A minibinder for an acid-rich patch on a haloacid dehalogenase

The surface this binder covers is made of helices and loops, with many charged side chains, mostly acidic, around a small nonpolar area. It belongs to a type II haloacid dehalogenase from Halobacteriales, and the 84-residue minibinder meets it with its first two helices. All structures and binding effects here come from computation, and none has been checked by experiment.

Target sequence: MPLRANEIEAITVDSYGTIVDPSAAERVVTEYTDDPDPLLAHWRAKYLSYVMIANAVEDYRPFDELIAAALEQALGAYGIETTAAEREGILDVFDELDPFEDVQSGLARLAEEHDVYVLSMGTPAMLEKLLDHAGIGAFVEDTISVHEIRMFKPDAAVYRHGAGRVGAPIERIAHAAGPAFDVRGAMAAGMQGVWIDRTGEPWDPWFPDPDIAIETFDEFADVLGI

Starting binder sequence: MVQRLRRLFIRAVRADGRHMALGKMMAQILAFFKATGDPEAQRRMRRLAEALEGFLEHPSEEAFQRVVRTINDAYGYAKEQAAR

The predicted pose of the binder on its target:
Amino acid sequence: MPLRANEIEAITVDSYGTIVDPSAAERVVTEYTDDPDPLLAHWRAKYLSYVMIANAVEDYRPFDELIAAALEQALGAYGIETTAAEREGILDVFDELDPFEDVQSGLARLAEEHDVYVLSMGTPAMLEKLLDHAGIGAFVEDTISVHEIRMFKPDAAVYRHGAGRVGAPIERIAHAAGPAFDVRGAMAAGMQGVWIDRTGEPWDPWFPDPDIAIETFDEFADVLGI
Amino acid sequence: MVQRLRRLFIRAVRADGRHMALGKMMAQILAFFKATGDPEAQRRMRRLAEALEGFLEHPSEEAFQRVVRTINDAYGYAKEQAAR
Repeated sequence: MPLRANEIEAITVDSYGTIVDPSAAERVVTEYTDDPDPLLAHWRAKYLSYVMIANAVEDYRPFDELIAAALEQALGAYGIETTAAEREGILDVFDELDPFEDVQSGLARLAEEHDVYVLSMGTPAMLEKLLDHAGIGAFVEDTISVHEIRMFKPDAAVYRHGAGRVGAPIERIAHAAGPAFDVRGAMAAGMQGVWIDRTGEPWDPWFPDPDIAIETFDEFADVLGI
Repeated sequence: MVQRLRRLFIRAVRADGRHMALGKMMAQILAFFKATGDPEAQRRMRRLAEALEGFLEHPSEEAFQRVVRTINDAYGYAKEQAAR
């Protein structure tokens, strides 16, 4: 089903893997392994798995705690011994993740014509640091954290909470995200789904197609005619 | 006023990318002034809005430097109030 651009009243955007690139952690992880890519992929898969488990067993923990636990598990799985201080040093990279190159210009374009909100797994403290480091706070109307309701994406409650904070009918909100599961969750809750393909990996064949598949926020603005 | 100031700044960034370098200060100004209603804050927001409007109406190096000075003034006020 194509994007209904003329029916969009507000835009929500994901943060990690959409605005900022967590693979930038490679610089720090190379101090511990000659082959950082598999470790980084394992780490990411693990903390996203923890998110799904937390929802299923109803044991919410702040996202930074899940990221930390997943790092310890991933290092252990690869036979890498670390101290708590070393792991804290690796985790600090999440305060300094750089935005994708299109983000500043693309969000400025979108924000000229639409209210833009961040709807994110990150805690409010994580999002404050993220927006400050990426230099995009002036383009974002507000941030909306899953921490406010202690439930992770892709649970529909997250997207309904987002719609309530935005103050628009959920079907008039476009959610832009890099991770496919987030696009899927937003669409299941009734939002329009914009997939910002950051990885070049194919769309998940089990999921319904996104309302649109693009690669940058500039393309999103182009599709909206702005 | 905060919403209007945000939109003026976004338009300035789109008109002249040099304004992007002011983005971090602007974000902190907007966050602080969203939380306060005091008359001194409102006066500074109006001055900043006027500087941005002036740039948008008649772009020039002088107009840009006026935006820079006005942002620095508003930022300094916000930081001083936050330290209390």

Each trial mutates the parent sequence, the best design up to that point, and is compared with it.

What happens when the binder's first helix takes Arg7Glu and Arg14Gly?

Prediction: Computed binding goes down, and the model cannot place the binder reliably. Arg7 has no stable target contact in the parent, whereas Arg14 lies against target Arg109 and Glu112 and forms a salt bridge with the glutamate. Losing that bridge, adding a helix-loosening glycine or bringing negative charge toward an acidic surface could each contribute.

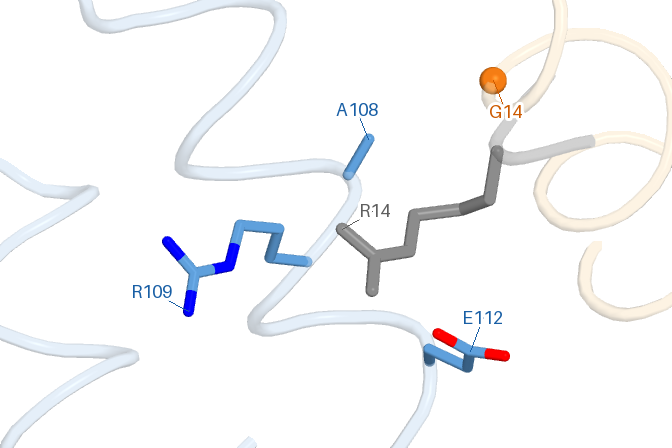
Arg14Gly, overlaid on the parent's pose near target Ala108, Arg109 and Glu112, with the old side chain gray, the new one orange and target residues blue, as in all close-ups. Here and below, any dashes link polar atoms that lie close in one sampled model; the text goes by what most predictions agree on, which may be fewer bonds.

What does Gly23Ala do in the second helix?

Prediction: Predicted binding is greatly improved. Gly23 only grazes target Ala138, while the alanine packs against target Phe139. The added methyl group probably fills a small nonpolar gap, and alanine also favors a helix more than glycine does. Ala23 joins the parent sequence.

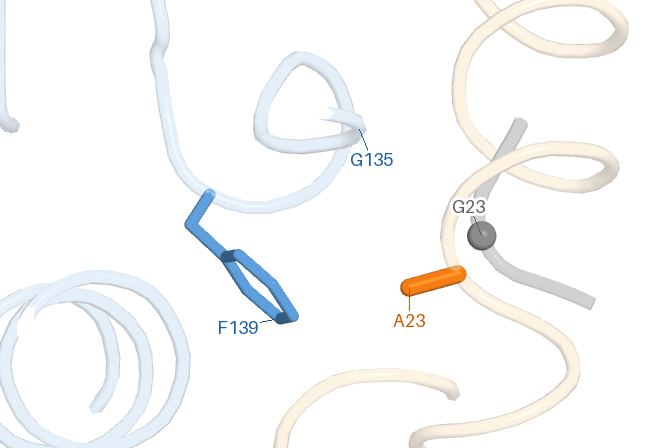
Gly23Ala with target Gly135 and Phe139.

How does the design respond to Gln3Met in the first helix and Gln28Asn in the second?

Prediction: Predicted binding is essentially unchanged, and the parent stays. Gln3 hydrogen-bonds to target Glu141 and Gln28 to target Asp132, but their replacements merely brush those residues. The salt bridge from binder Lys34 to target Asp142 also disappears. The contacts do not explain why these losses cost so little.

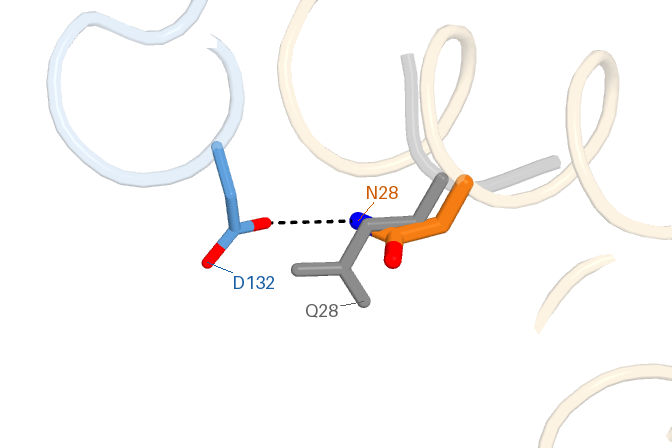
Gln28Asn beside target Asp132.

What follows from Phe9Leu in the first helix?

Prediction: Predicted affinity decreases sharply. Phe9 rests on target Ala138 and Phe139, and with leucine no dependable bound arrangement emerges. Both side chains are hydrophobic, so the reach and flat shape of the ring seem to matter.

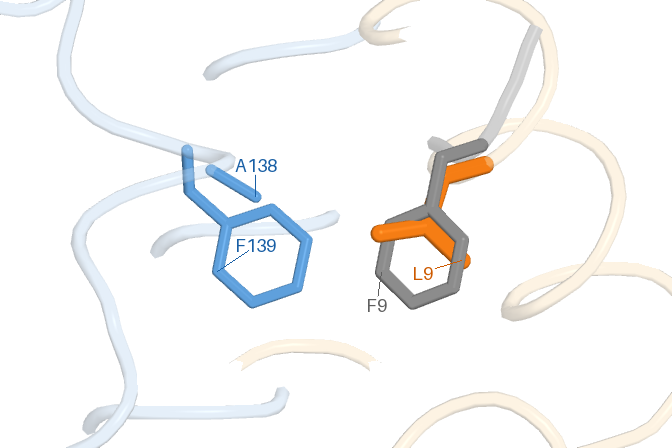
Phe9Leu with target Ala138 and Phe139.

And Arg14Glu, on the same helix?

Prediction: This mutation is predicted to be very harmful. Binder Arg14 sits near the like charge of target Arg109, but it also pairs with target Glu112. Glutamate still lies against Glu112, now setting acid against acid. The pairing with Glu112 apparently matters more than any repulsion from Arg109.

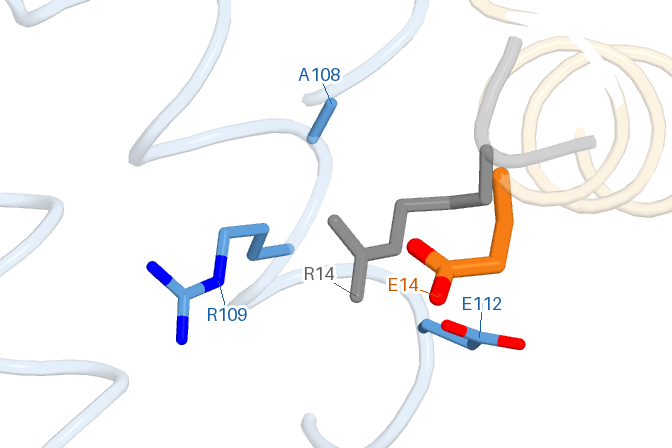
Arg14Glu among target Ala108, Arg109 and Glu112.

What if Gln3Arg and Gln28Arg are made together?

Prediction: Computed binding goes up. Arg3 trades a hydrogen bond to target Glu141 for salt bridges with Asp115 and Glu141, and Arg28 turns the hydrogen bond to target Asp132 into a salt bridge. Binder Ala27 also gains packing on target Ala138. Long, positive side chains plausibly suit this acidic rim, although their separate shares are unknown. Both are carried forward.

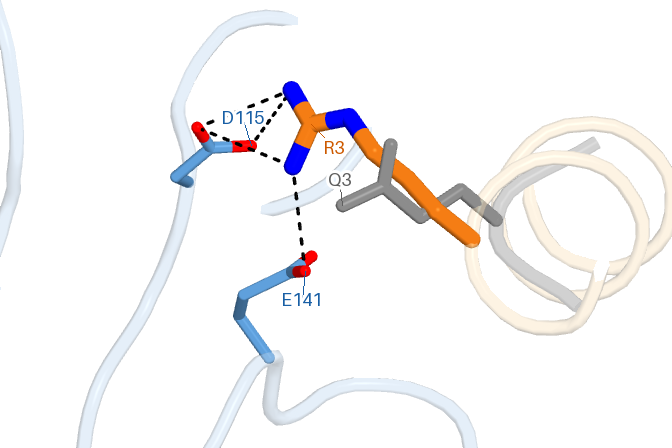
Gln3Arg with target Asp115 and Glu141.

How do Arg3Pro and Arg6Ile fare at the start of the first helix?

Prediction: Predicted binding is strongly reduced, and the binder's placement becomes uncertain. In the parent, both arginines form salt bridges with target Glu141. Arg3 also reaches Asp115, while Arg6 packs on Ala138 and hydrogen-bonds to the backbone of Val140. Neither new side chain can supply a charge or a hydrogen bond, and either loss could be responsible.

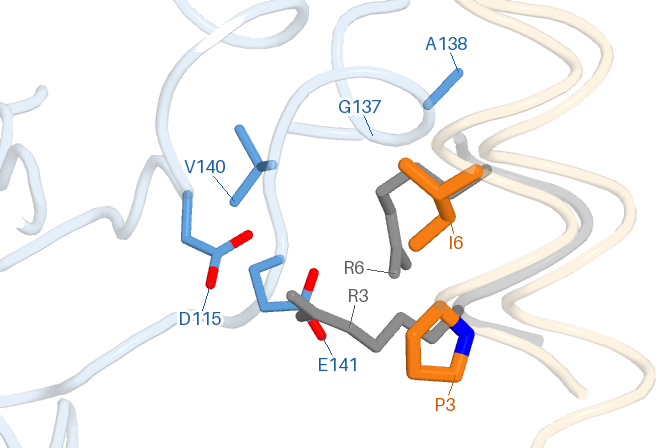
Arg3Pro and Arg6Ile, overlaid on the parent's pose, with target Asp115, Gly137, Ala138, Val140 and Glu141.

What is the effect of Leu30Tyr in the second helix?

Prediction: Predicted affinity decreases. Tyrosine packs on target Ala138 as leucine does, but binder Arg6, Met26 and Ala27 all lose their packing on that alanine. The larger ring may hold its neighbors away from the surface.

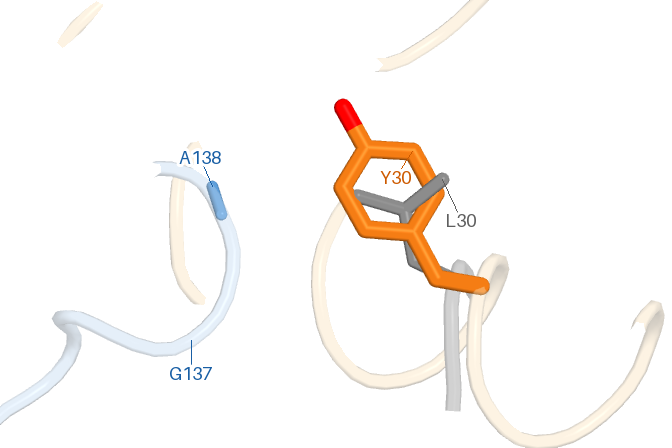
Leu30Tyr next to target Gly137 and Ala138.

What about Lys34Phe, one helical turn further along?

Prediction: Computed binding goes down steeply. Lys34 forms a salt bridge with target Asp142, whereas phenylalanine finds no lasting partner, and binder Ala27 comes off target Ala138. A nonpolar ring seems poorly matched to this acidic edge. The bridge also vanishes with Gln3Met and Gln28Asn at little cost, so its loss may not be the whole explanation.

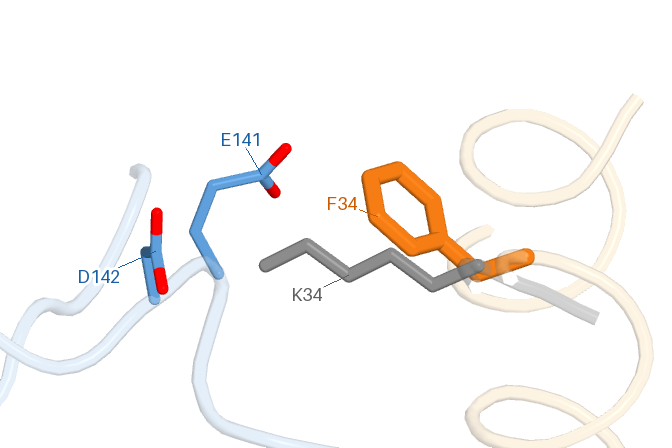
Lys34Phe near target Glu141 and Asp142.

Where does Ala23Gly take the current parent?

Prediction: Predicted binding is much reduced. Position 23 gives up its packing on target Phe139 and just skims Ala138, and binder Phe9 loses Phe139 too. New contacts from binder Arg6, Ile10 and Arg11, to target Ala138, Ala108 and Glu112 respectively, do not compensate. This mirrors Gly23Ala and supports the value of that methyl group.

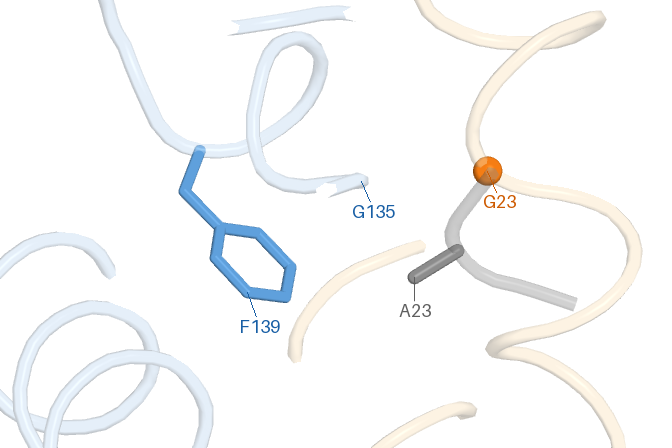
Ala23Gly with target Gly135 and Phe139.

How does Met20Ile play out, early in the second helix?

Prediction: The mutation is predicted to be harmful. Met20 lies against target Gln104 and Phe139; isoleucine keeps Gln104 but meets Ser105 in place of Phe139. Salt bridges from binder Arg7 to target Asp115 and from binder Lys34 to target Asp142 are also lost. The shorter, branched side chain probably cannot reach the ring as flexible methionine does.

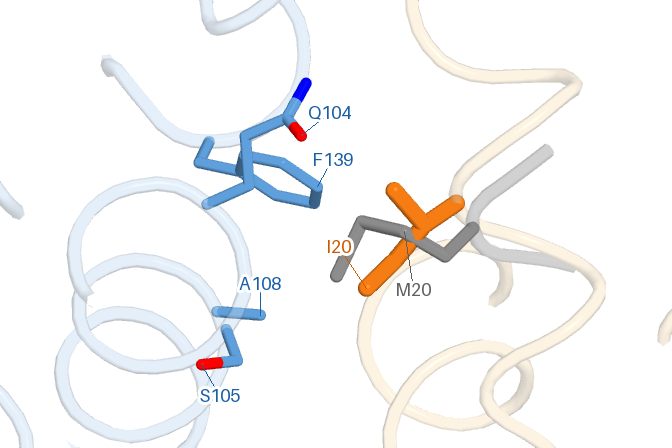
Met20Ile with target Gln104, Ser105, Ala108 and Phe139.

What comes of pairing Arg3Gln in the first helix with Ala27Leu in the second?

Prediction: Predicted affinity decreases greatly, with no trustworthy model of the complex. Arg3 pairs with target Asp115 and Glu141 in the parent, and Ala27 sits against target Gly137 and Ala138. Earlier designs dock with Gln3, so crowding by leucine is the likelier cause, though this trial does not isolate it.

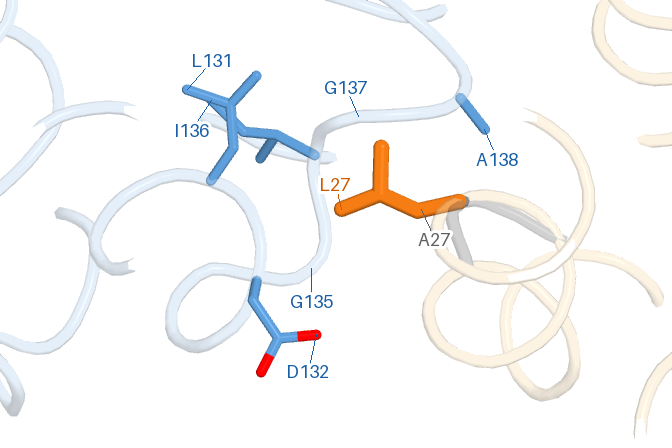
Ala27Leu, overlaid on the parent's pose, with target Leu131, Asp132, Gly135, Ile136, Gly137 and Ala138.

What do Arg3Leu and Arg14Glu do together in the first helix?

Prediction: Computed binding goes down a long way, and the binder has no well-defined position. The mutations remove the charges that pair with target Asp115 and Glu141 at one end of the helix and Glu112 at the other. Arg14Glu alone is predicted to be very harmful in an earlier parent, so the part played by Leu3 is unclear.

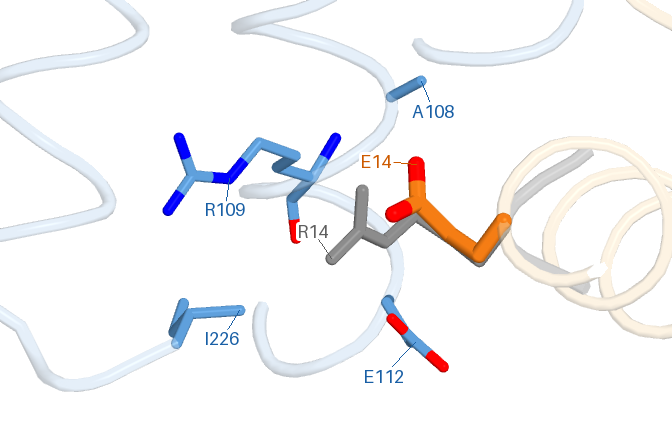
Arg14Glu with target Ala108, Arg109, Glu112 and Ile226.

Suppose the first helix takes Arg6Leu and Phe9Leu instead?

Prediction: The pair is predicted to be very harmful, and the docking is again unreliable. Leucine cannot reproduce the bonds from Arg6 to target Glu141 and the Val140 backbone, and the Phe9 ring leaves target Ala138 and Phe139. Phe9Leu has a large effect on its own, so this trial says little about position 6 separately.

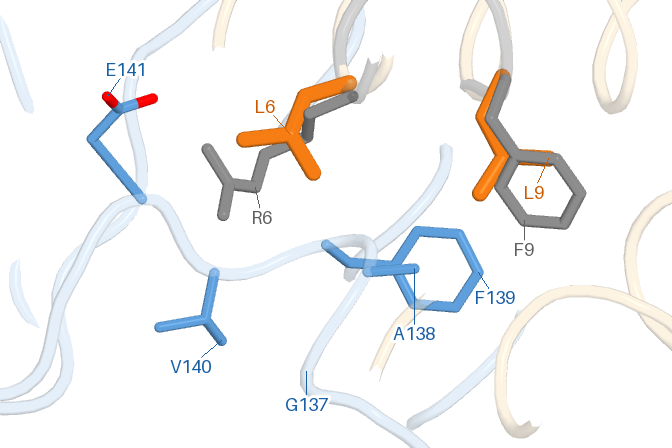
Arg6Leu and Phe9Leu, overlaid on the parent's pose, with target Gly137, Ala138, Phe139, Val140 and Glu141.

What does Leu30Ala bring to the second helix?

Prediction: Predicted binding is sharply reduced. Leu30 packs on target Ala138, but alanine makes no steady contact, and binder Ala27 loses Ala138 as well. Taken with Leu30Tyr, this suggests a space sized for a medium hydrophobic side chain.

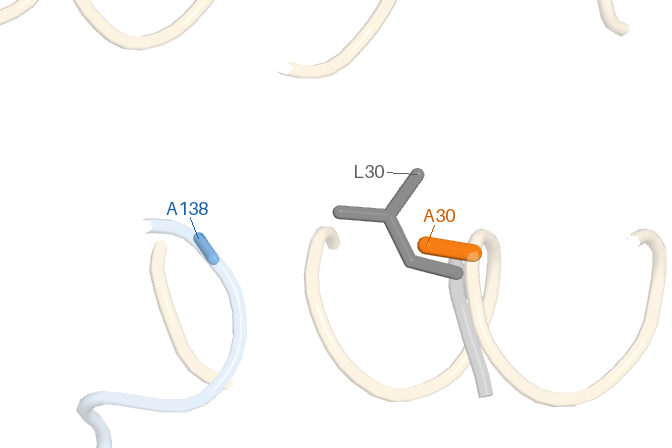
Leu30Ala beside target Ala138.

How does Phe9Tyr in the first helix combine with Lys24Leu in the second?

Prediction: Predicted affinity decreases substantially. Tyr9 keeps the packing on target Ala138 and Phe139. Lys24 hydrogen-bonds to the backbone of target His133 and lies against Gly135, while leucine only brushes Asp132. The visible losses are at position 24, but a hydroxyl group in the nonpolar area could also be costly.

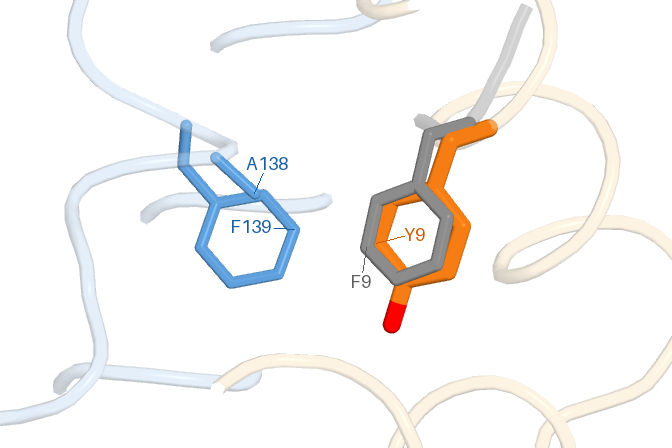
Phe9Tyr with target Ala138 and Phe139.

What results from Ile10Ala in the first helix and Ala31Lys in the second?

Prediction: Computed binding goes up by a large margin. Ala10 packs on target Ala111, Glu112 and Phe139, as isoleucine does, and Lys31 forms a salt bridge with target Glu128 where alanine has no stable contact. Binder Arg6 gains packing on Phe139 and a hydrogen bond to the Ala138 backbone, and binder Arg11 gains one to the Glu112 backbone. The smaller residue may let the helix settle closer, but its effect cannot be separated from the lysine's. Both enter the parent sequence.

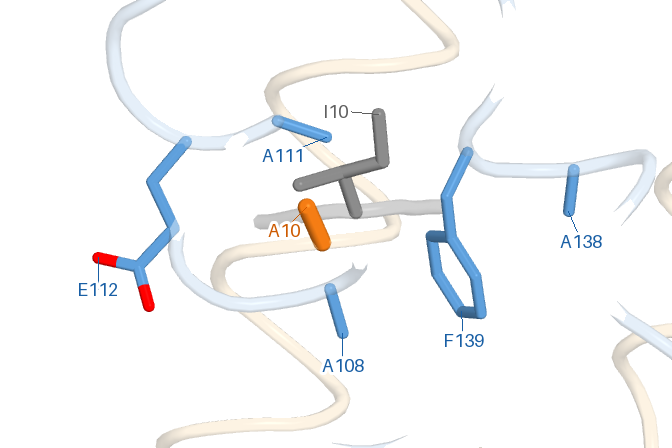
Ile10Ala with target Ala108, Ala111, Glu112, Ala138 and Phe139.

And what of Ala10Arg with its neighbor Arg11Ala?

Prediction: Predicted binding is greatly reduced, and no convincing bound position is found. Ala10 nestles against target Ala111, Glu112 and Phe139, where arginine is probably too bulky. Alanine at position 11 also gives up the hydrogen bond to the target Glu112 backbone and a salt bridge with Glu113. Either change could account for the outcome.

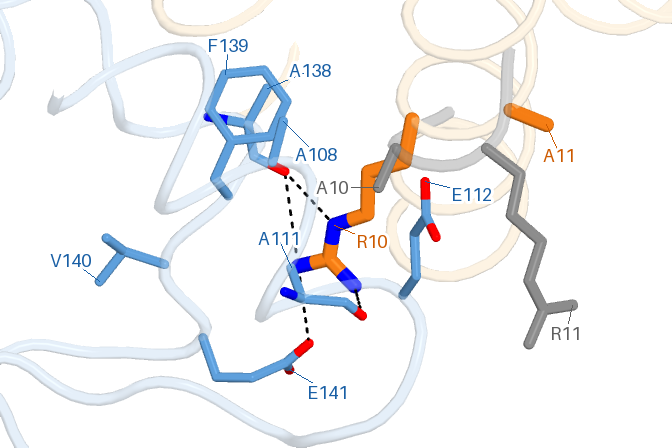
Ala10Arg and Arg11Ala with target Ala108, Ala111, Glu112, Ala138, Phe139, Val140 and Glu141.

The best design overall carries Gln3Arg, Ile10Ala, Gly23Ala, Gln28Arg and Ala31Lys. Its predicted binding is greatly improved over the start, and its interface is modeled with confidence.

Final binder sequence: MVRRLRRLFARAVRADGRHMALAKMMARILKFFKATGDPEAQRRMRRLAEALEGFLEHPSEEAFQRVVRTINDAYGYAKEQAAR

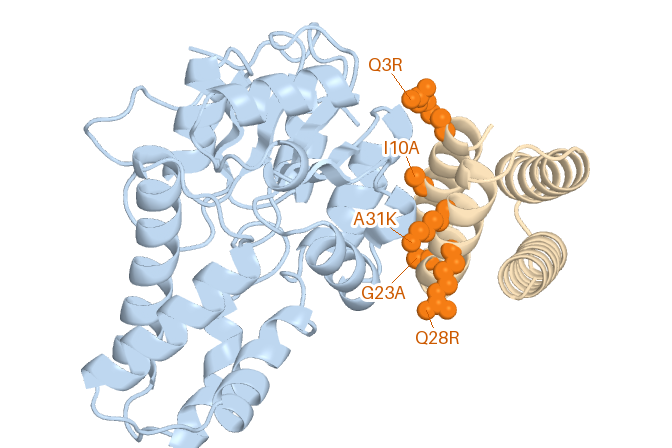
The final complex, with the target pale blue, the binder pale orange and the side chains that differ from the start as orange spheres.

The predictions favor a closely fitted nonpolar center over target Ala138 and Phe139. On the binder, that means phenylalanine at 9, methionine at 20, alanine at 23 and leucine at 30, supported by Val13 and Met26. Alanine also appears to suit positions 10 and 27, though that evidence comes from paired mutations.

Around the center, they favor long, positive side chains. Binder Arg3 and Arg7 meet target Asp115, Arg6 meets Glu141 and the neighboring backbone, Arg11 meets Glu113, and Arg14 meets Glu112. On the second helix, Lys24 lies against target Gly135, Lys31 pairs with Glu128, and Lys34 with Glu141 and Asp142. Arg28 is less certain, since its bridge to Asp132 is not among the final contacts.

The predictions argue against an acid at 14, glycine at 23, an aromatic ring at 34, leucine at 9, isoleucine at 20, and a much larger or smaller residue at 30. More tentatively, they warn against stripping charge from 6, 11 or 24, and against leucine at 27 or arginine at 10.